The starting design is a 64-residue minibinder that lays a four-stranded sheet against a bacterial STAS/SEC14 domain-containing protein.

Target: MNHQQLWVEPVGRIITARIRGKCTEEILRECQDRVVELVKDTQQVKVLYDALEMEDPGVQLAILQQNMDSDAWKKYGPIPLRRAILVPNTRIAFLARLAFGQFGEGTYRVFYNDLTQAVVWLEERN

Starting binder: MTKEELIKLAKEAAAKGWKTELVDFPEDKRLLLVYVNKETNYIEIYLYDEKEKKLETAKVPYHN

Computed backbone of the complex, before any changes:
């Protein structure tokens, strides 16, 4: 029986990555690997991170996400991902901004319990 | 720090022309302030917990 703490699938033109329950370093690295693989396989650059049922991962895991993206940027150059982060509360929003904020506005946005707005924003032409 | 002091900080950042976001989420009883400090080129993030009277801060280097 597969445990569904981590779910990463293309859904239409959006890569959807969902974490439920406790987030660990192993889960976060697996999530990153699967997202990168899907970007390569589908050439899609729009990612919805669904953290609505994720427990507080802590500051150190937010820094890990920041470091993984910084290392990728240094190694391969800018990655043109557009990320919507769907969060249940401001604590997770704080951590999302720590994790994803380094590349500036337009590369990510945080949405509070609002899947519809997240999808609308991901599909807007900039 | 109080809720009012955080709101004042948000207004000061906005008055300097820095892009500023202040989020009050009542169910959470927390206040989130985010702005780009154009003098340092850092994104400054403040999370105030009204229940615990606790402030958490972070600074993120701004790449561009």
């Amino acid at each position: 029986m597969n445990h569904q703490q981590l779910w990463v699938e293309p859904v239409g033109r959006i890569i959807t990555a969902r974490i439920r329950g406790k987030c660990t370093e192993e889960i976060l690295r697996e999530c990153q690997d699967r997202v990168v693989e899907l970007v390569k396989d589908t050439q899609q650059v729009k990612v919805l991170y669904d953290a609505l049922e994720m427990e507080d991962p802590g500051v150190q895991l937010a820094i890990l996400q920041q470091n993984m993206d910084s290392d990728a940027w240094k190694k391969y150059g800018p990655i043109p991902l557009r990320r919507a982060i769907l969060v249940p509360n401001t604590r997770i929003a704080f951590l999302a901004r720590l994790a994803f904020g380094q590349f500036g506005e337009g590369t990510y946005r945080v949405f509070y319990n609002d899947l519809t707005q997240a999808v609308v924003w991901l599909e807007e032409r900039n | 720090m109080t809720k009012e002091e955080l709101i004042k900080l948000a207004k000061e950042a906005a008055a300097k022309g820095w892009k500023t976001e202040l989020v009050d989420f009542p169910e959470d009883k927390r206040l989130l302030l985010v702005y780009v400090n154009k003098e340092t080129n850092y994104i400054e993030i403040y999370l105030y917990d009204e229940k615990e009277k606790k402030l958490e801060t972070a600074k993120v280097p701004y790449h561009n």

Binder Leu32, Ile45 and Leu47 gather around Phe94 on a target helix. Binder Lys19, Glu21 and Glu56 form salt bridges with target Glu105, Arg97 and Arg91, respectively; any residue numbered above 64 belongs to the target. All structures and binding changes here are computed, not measured.

## Positions 25 and 43

Can Phe25Tyr with Ile43Met be regarded as beneficial? Yes, predicted binding improves, and this candidate becomes the current lead. Loop residue Tyr25 keeps target Thr90, adds Tyr112 and hydrogen-bonds to Asn113. On strand 3, Met43 keeps Gly101 and reaches Arg97. The new hydroxyl, the longer side chain or both may help.

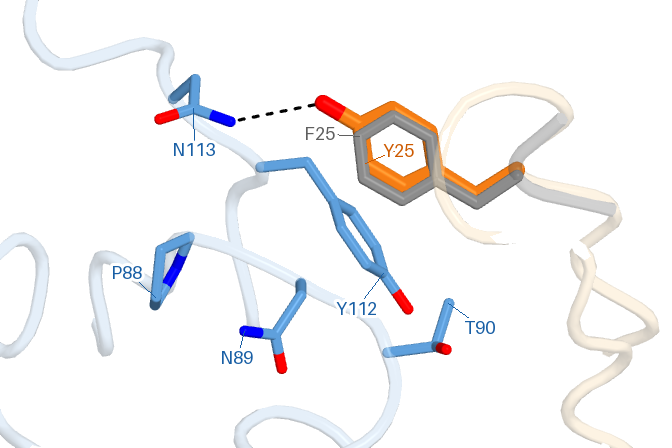
Phe25Tyr, with the old side chain gray, the new one orange, and target residues including Thr90, Tyr112 and Asn113 blue. Only one of the repeated predictions is pictured each time, with dashes for its possible hydrogen bonds; the description keeps to bonds found in a majority of the models.

## Positions 27, 45 and 57

Do Glu27Lys, Ile45Leu and Thr57Ile make a better binder than the current lead? No, a far poorer one is predicted, with no reliable placement. Beforehand, Ile45 on strand 3 lies against target Phe94, Arg97 and Leu98, Thr57 grazes Phe94, and Glu27 has no lasting partner. The contacts leave the cause open.

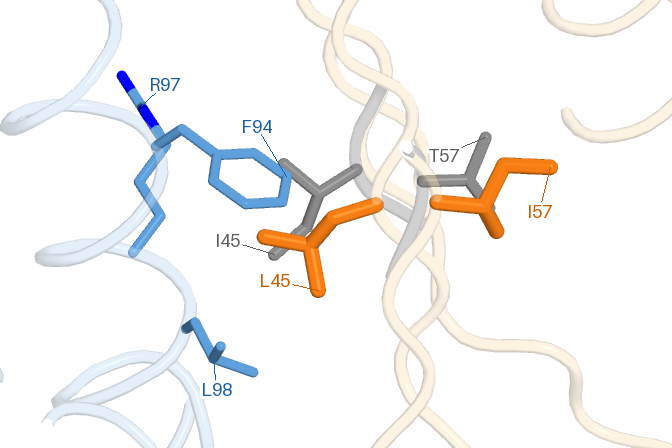
Ile45Leu and Thr57Ile beside target Phe94, Arg97 and Leu98.

## Positions 27, 29 and 45

True or false: Glu27Lys, Lys29Gly and Ile45Leu weaken binding? False, predicted binding is far stronger, and all three carry forward. Leu45 keeps isoleucine's partners, while loop positions 27 and 29 still lack steady contacts. Binder Arg30 gains target Arg91 and Ala58 gains Leu98, though Asp28 loses some packing. Two edits recur from the previous candidate, so the contrast lies in keeping Thr57 or adding glycine, which may relax the loop.

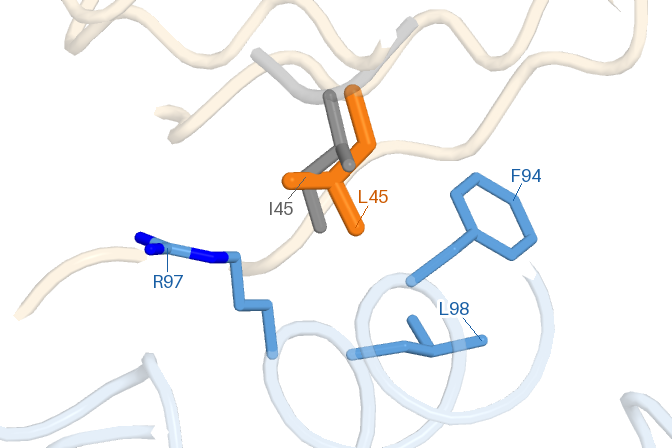
Ile45Leu with target Phe94, Arg97 and Leu98.

## Positions 19, 30 and 34

If Lys19His, Arg30Val and Val34Trp were the only differences, would binding stay the same? No, it is predicted to drop sharply, leaving no convincing pose. Histidine probably forfeits the salt bridge to target Glu105. On strand 2, valine has less reach toward Thr90 and Arg91, and tryptophan may crowd Arg97.

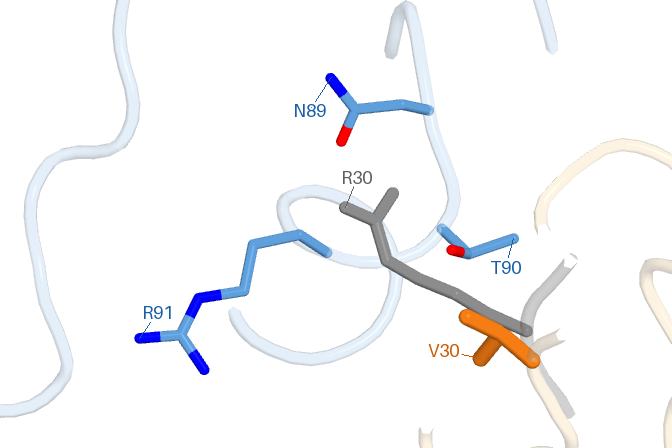
Arg30Val near target Asn89, Thr90 and Arg91.

## Positions 43 and 45

Is Met43Ile with Leu45Gly a neutral change? No, it is modelled as detrimental. Gly45 only grazes target Phe94 and Leu98, and Ile43 trades Arg97 for Leu98 and Gln102. The binder shifts, making new hydrogen bonds but losing those from Asp28 to target Thr90. Removing leucine plausibly leaves a hollow in the hydrophobic centre.

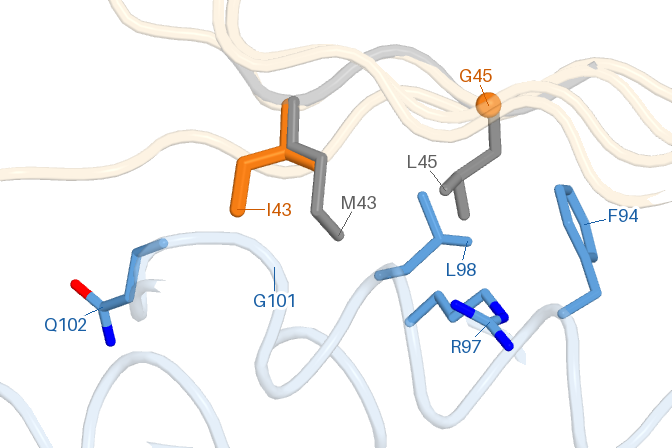
Met43Ile and Leu45Gly near target Phe94, Leu98 and Gln102, with the old binder laid onto the new pose.

## Positions 28, 56 and 60

What happens to affinity with Asp28Lys, Glu56Gln and Val60Tyr? Predicted affinity falls steeply, and the placement becomes uncertain. In the current lead, Asp28 hydrogen-bonds to target Thr90, Glu56 pairs with Arg91, and Val60 touches Leu98 and Gln102. A reversed charge, a lost salt bridge or added bulk could each be responsible.

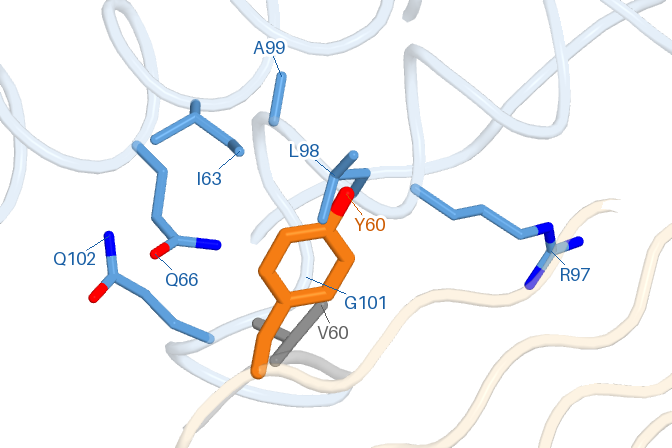
Val60Tyr, laid onto the earlier pose, near target Leu98 and Gln102.

## Positions 45 and 63

Can Leu45Glu with His63Gln count as beneficial? No, the pair is predicted to be highly detrimental. The binder lands elsewhere, with Glu45 near the like-charged target Glu123, and Gln63 leaving Gln102 and Phe103 for target Glu53. Burying a carboxylate against Phe94 and Leu98 would likely be costly, which may explain the move.

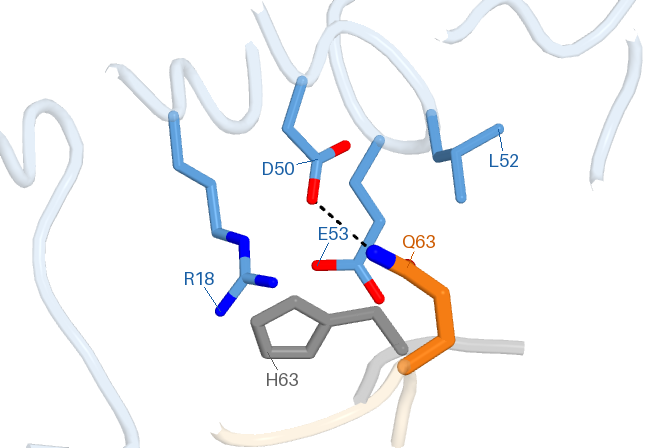
His63Gln near target Arg18 and Glu53, with the old binder laid onto the new pose.

## Positions 30, 56 and 63

Does a candidate with Arg30Tyr, Glu56Tyr and His63Arg outdo the current lead? No, it is computed to bind far more poorly. Tyr30 keeps target Thr90 and Arg91, while Arg63 swaps Phe103 for Trp73. On strand 4, Tyr56 merely brushes Arg91 and Phe94, making the lost salt bridge a reasonable suspect.

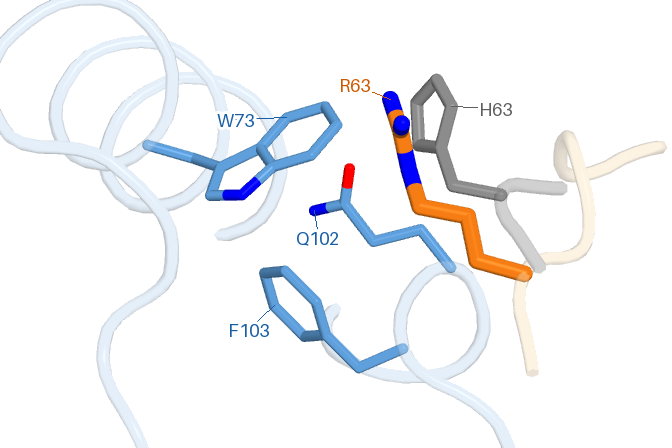
His63Arg with target Trp73, Gln102 and Phe103.

## Positions 26, 43 and 63

Is it true that Pro26Lys, Met43Ile and His63Phe weaken binding? Yes, the predicted loss is large. The binder sits differently: position 26 leaves target Asn89 and Tyr112, Ile43 meets Leu115, and Phe63 gives up the backbone hydrogen bond with Gln102 to lie on target Arg18. No single edit can be blamed.

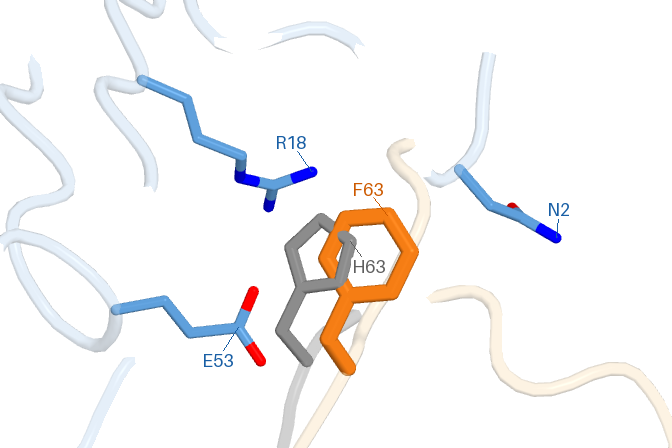
His63Phe near target Asn2, Arg18 and Glu53, with the old binder laid onto the new pose.

## Positions 57, 63 and 64

With only Thr57Ile, His63Met and Asn64Gln changed, would binding remain the same? No, it is expected to increase, and this becomes the current lead. In the binder's tail, Met63 keeps the backbone bond to target Gln102 and adds Trp73 alongside Phe103. Flexible, nonpolar methionine plausibly suits these rings, though its effect is not isolated. Ile57 has no steady partner, and Gln64 just grazes Phe103.

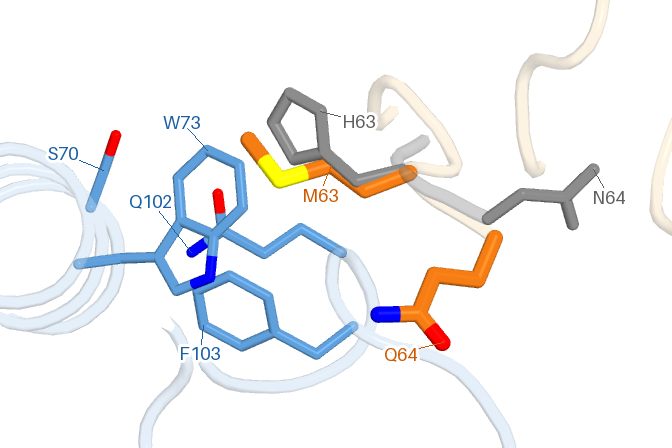
His63Met and Asn64Gln beside target Trp73, Gln102 and Phe103.

## Positions 25, 26 and 30

Are Tyr25Asp, Pro26Glu and Arg30Trp neutral together? No, predicted binding suffers greatly. Trp30 keeps arginine's partners and Asp25 hydrogen-bonds to target Thr90, but both new acids let go of Tyr112, and binder Asp28 loses its bonds to Thr90. The loop may miss its ring packing or be distorted by clustered charge.

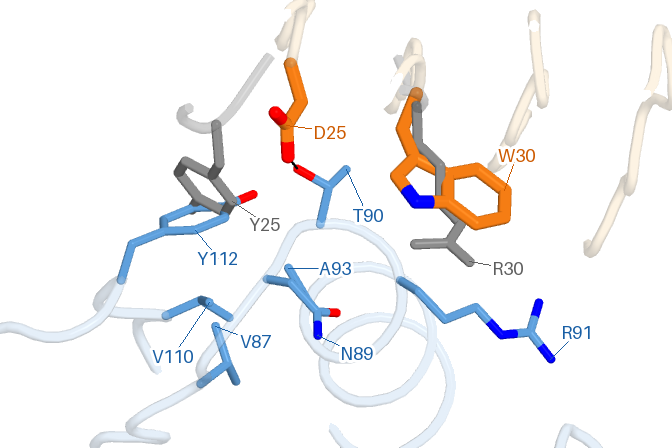
Tyr25Asp and Arg30Trp with target Thr90, Arg91 and Tyr112.

## Positions 21, 34 and 63

How does affinity respond to Glu21Asp, Val34Ile and Met63Leu? Computed affinity falls sharply. Asp21 and Ile34 still engage target Arg97, but binder Met43 loses it, and Leu63 loses Trp73 and Phe103. Branched leucine may lack methionine's reach, so even conservative edits deserve care.

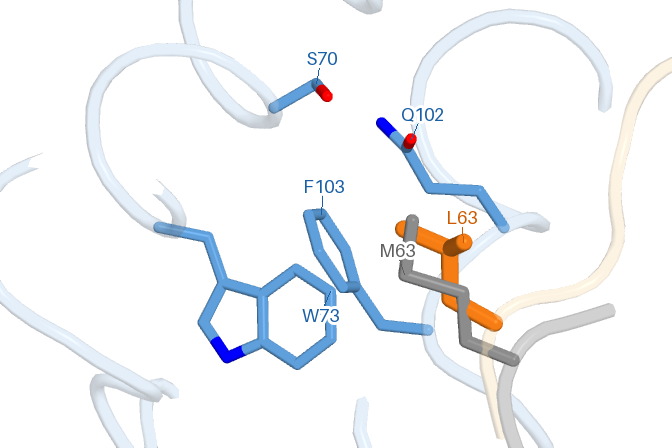
Met63Leu beside target Trp73, Gln102 and Phe103.

## Position 30

Can Arg30Tyr alone be called beneficial? No, it is predicted to be inconsequential and is not kept. Tyrosine rests on target Thr90 and Arg91 as arginine does, although binder Asp28 loses some packing. This suggests that the earlier loss involving Arg30Tyr comes from Glu56Tyr, His63Arg or both.

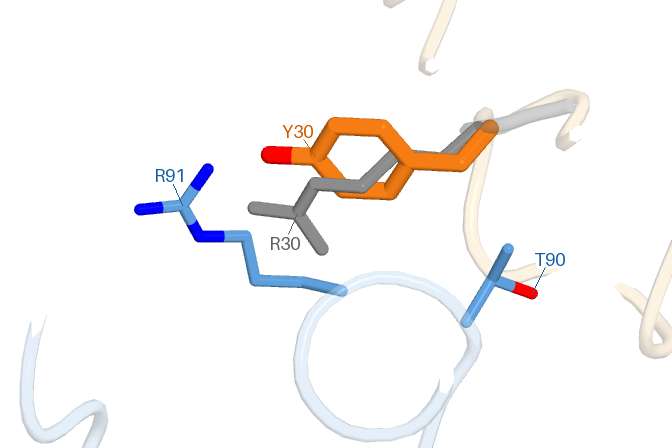
Arg30Tyr with target Thr90 and Arg91.

## Positions 26, 47 and 63

Is the Pro26Arg, Leu47Tyr and Met63Asp candidate a better binder? No, it is modelled as far poorer, without a dependable pose. The current lead sets Pro26 on target Tyr112, Leu47 on Thr90, Arg91 and Phe94, and Met63 against Trp73 and Phe103. New charges at two of these packing sites may be the trouble.

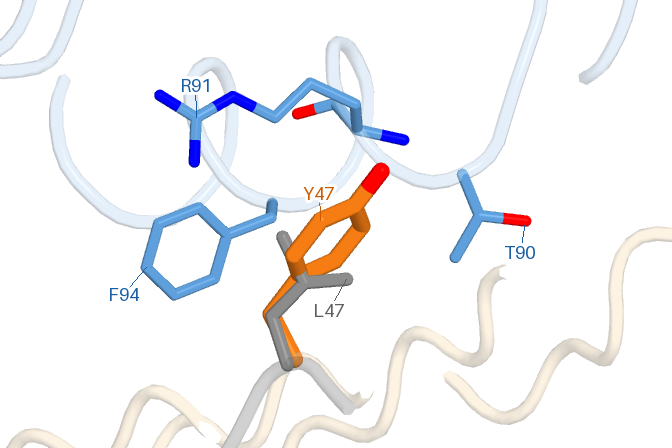
Leu47Tyr, laid onto the earlier pose, near target Thr90, Arg91 and Phe94.

## Position 47

True or false: Leu47Tyr by itself weakens binding? False, predicted binding strengthens, and the edit joins the current lead. On strand 3, Tyr47 keeps target Thr90, Arg91 and Phe94, perhaps covering them more fully with its ring. Contacts also rearrange, with binder Val23 gaining Thr90 and Tyr112. The previous loss therefore seems to involve Pro26Arg, Met63Asp or both.

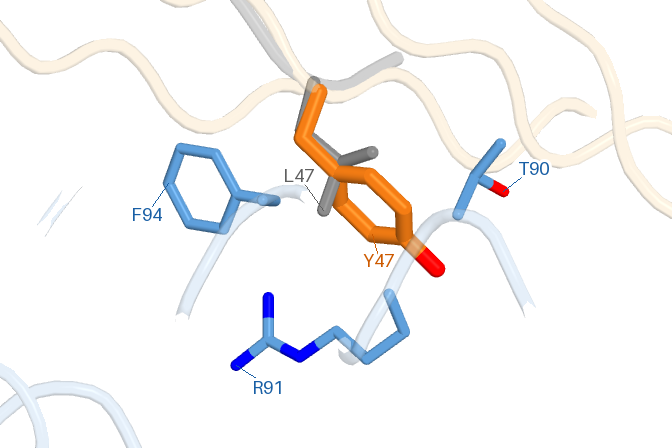
Leu47Tyr with target Thr90, Arg91 and Phe94.

## Positions 58 and 63

Would binding hold steady if only Ala58Met and Met63Val were added? No, a large decrease is predicted, with no trustworthy pose. Ala58 on strand 4 faces target Phe94, where methionine may not fit. Valine may be too short to reach Ser70, Trp73 and Phe103 as Met63 does.

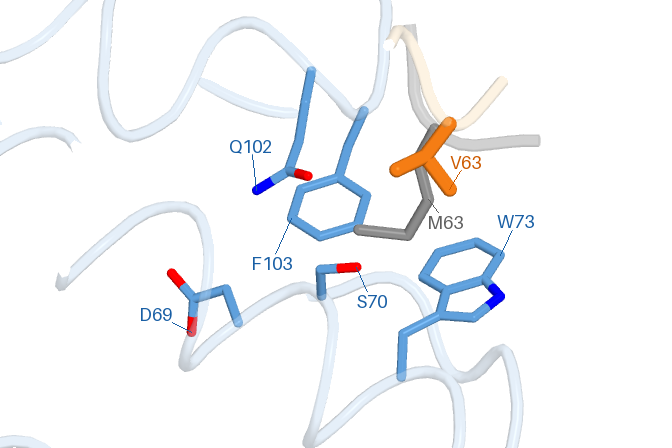
Met63Val near target Ser70, Trp73 and Phe103.

## Positions 25, 45 and 63

Is combining Tyr25Asp, Leu45Phe and Met63Glu neutral? No, it is computed to be very detrimental, and the placement is unresolved. Acids replace the ring against target Pro88 and Tyr112 and the methionine against Trp73, while phenylalanine may crowd Phe94. Their effects cannot be separated.

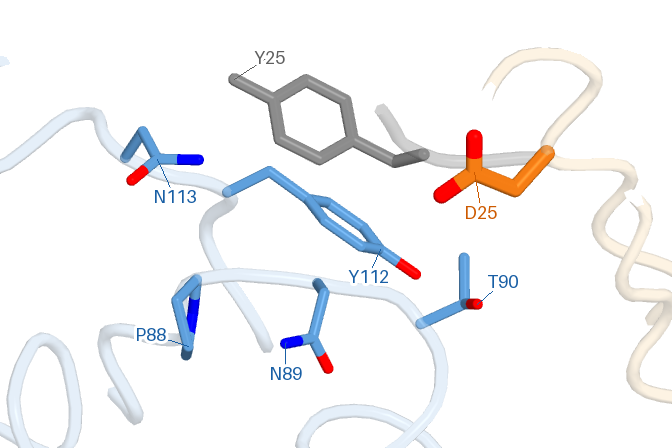
Tyr25Asp beside target Pro88, Tyr112 and Asn113.

## Positions 21, 30 and 32

What do Glu21Gly, Arg30Leu and Leu32Tyr do to affinity? Predicted affinity plunges, and no credible pose emerges. Glycine removes the salt bridge to target Arg97 and may loosen strand 1. On strand 2, Leu30 replaces an arginine touching Asn89, and tyrosine may overfill Leu32's place against Thr90, Ala93 and Phe94.

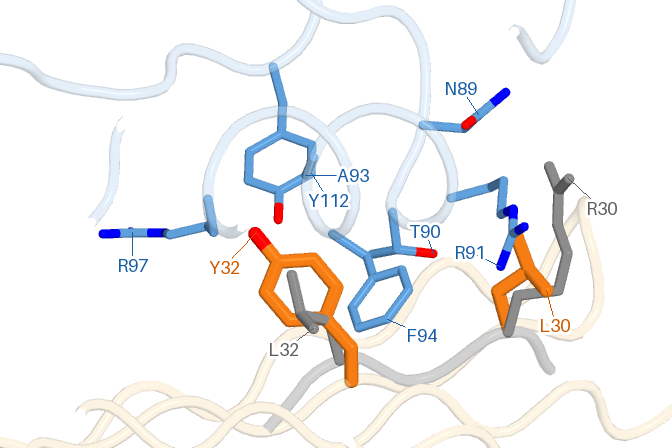
Leu32Tyr and Arg30Leu, laid onto the earlier pose, near target Asn89, Thr90, Ala93 and Phe94.

## What the predictions favor

The best design is the candidate made by the lone Leu47Tyr edit, which also carries Phe25Tyr, Glu27Lys, Lys29Gly, Ile43Met, Ile45Leu, Thr57Ile, His63Met and Asn64Gln. It is predicted to bind far better than the start, through a confidently modelled interface.

Final binder: MTKEELIKLAKEAAAKGWKTELVDYPKDGRLLLVYVNKETNYMELYYYDEKEKKLEIAKVPYMQ

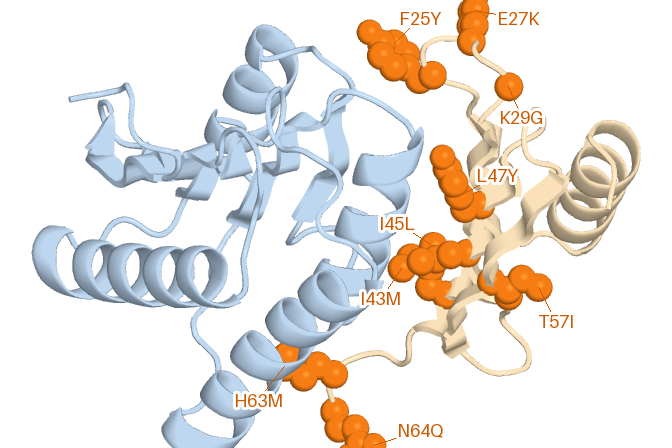
The final complex, with the target pale blue, the binder pale orange and side chains that differ from the start as orange spheres.

The predictions favor a largely hydrophobic sheet face around target Phe94 and Leu98: leucines at binder positions 32 and 45, small Ala58 and Val60, and Tyr47, the only gain traced to a single edit. Around it, they favor Lys19, Glu21 and Glu56 opposite complementary charges. At the ends, they favor Tyr25 against target Tyr112 and flexible Met63 against Trp73 and Phe103, with its backbone bonded to Gln102. Position 30 accepts arginine or tyrosine.

The warnings come from combined edits and are less certain: avoid acids at binder positions 25, 45 and 63, glycine at 45, shorter branched side chains at 63, extra bulk at 32, 34, 58 and 60, and the removal of salt bridges.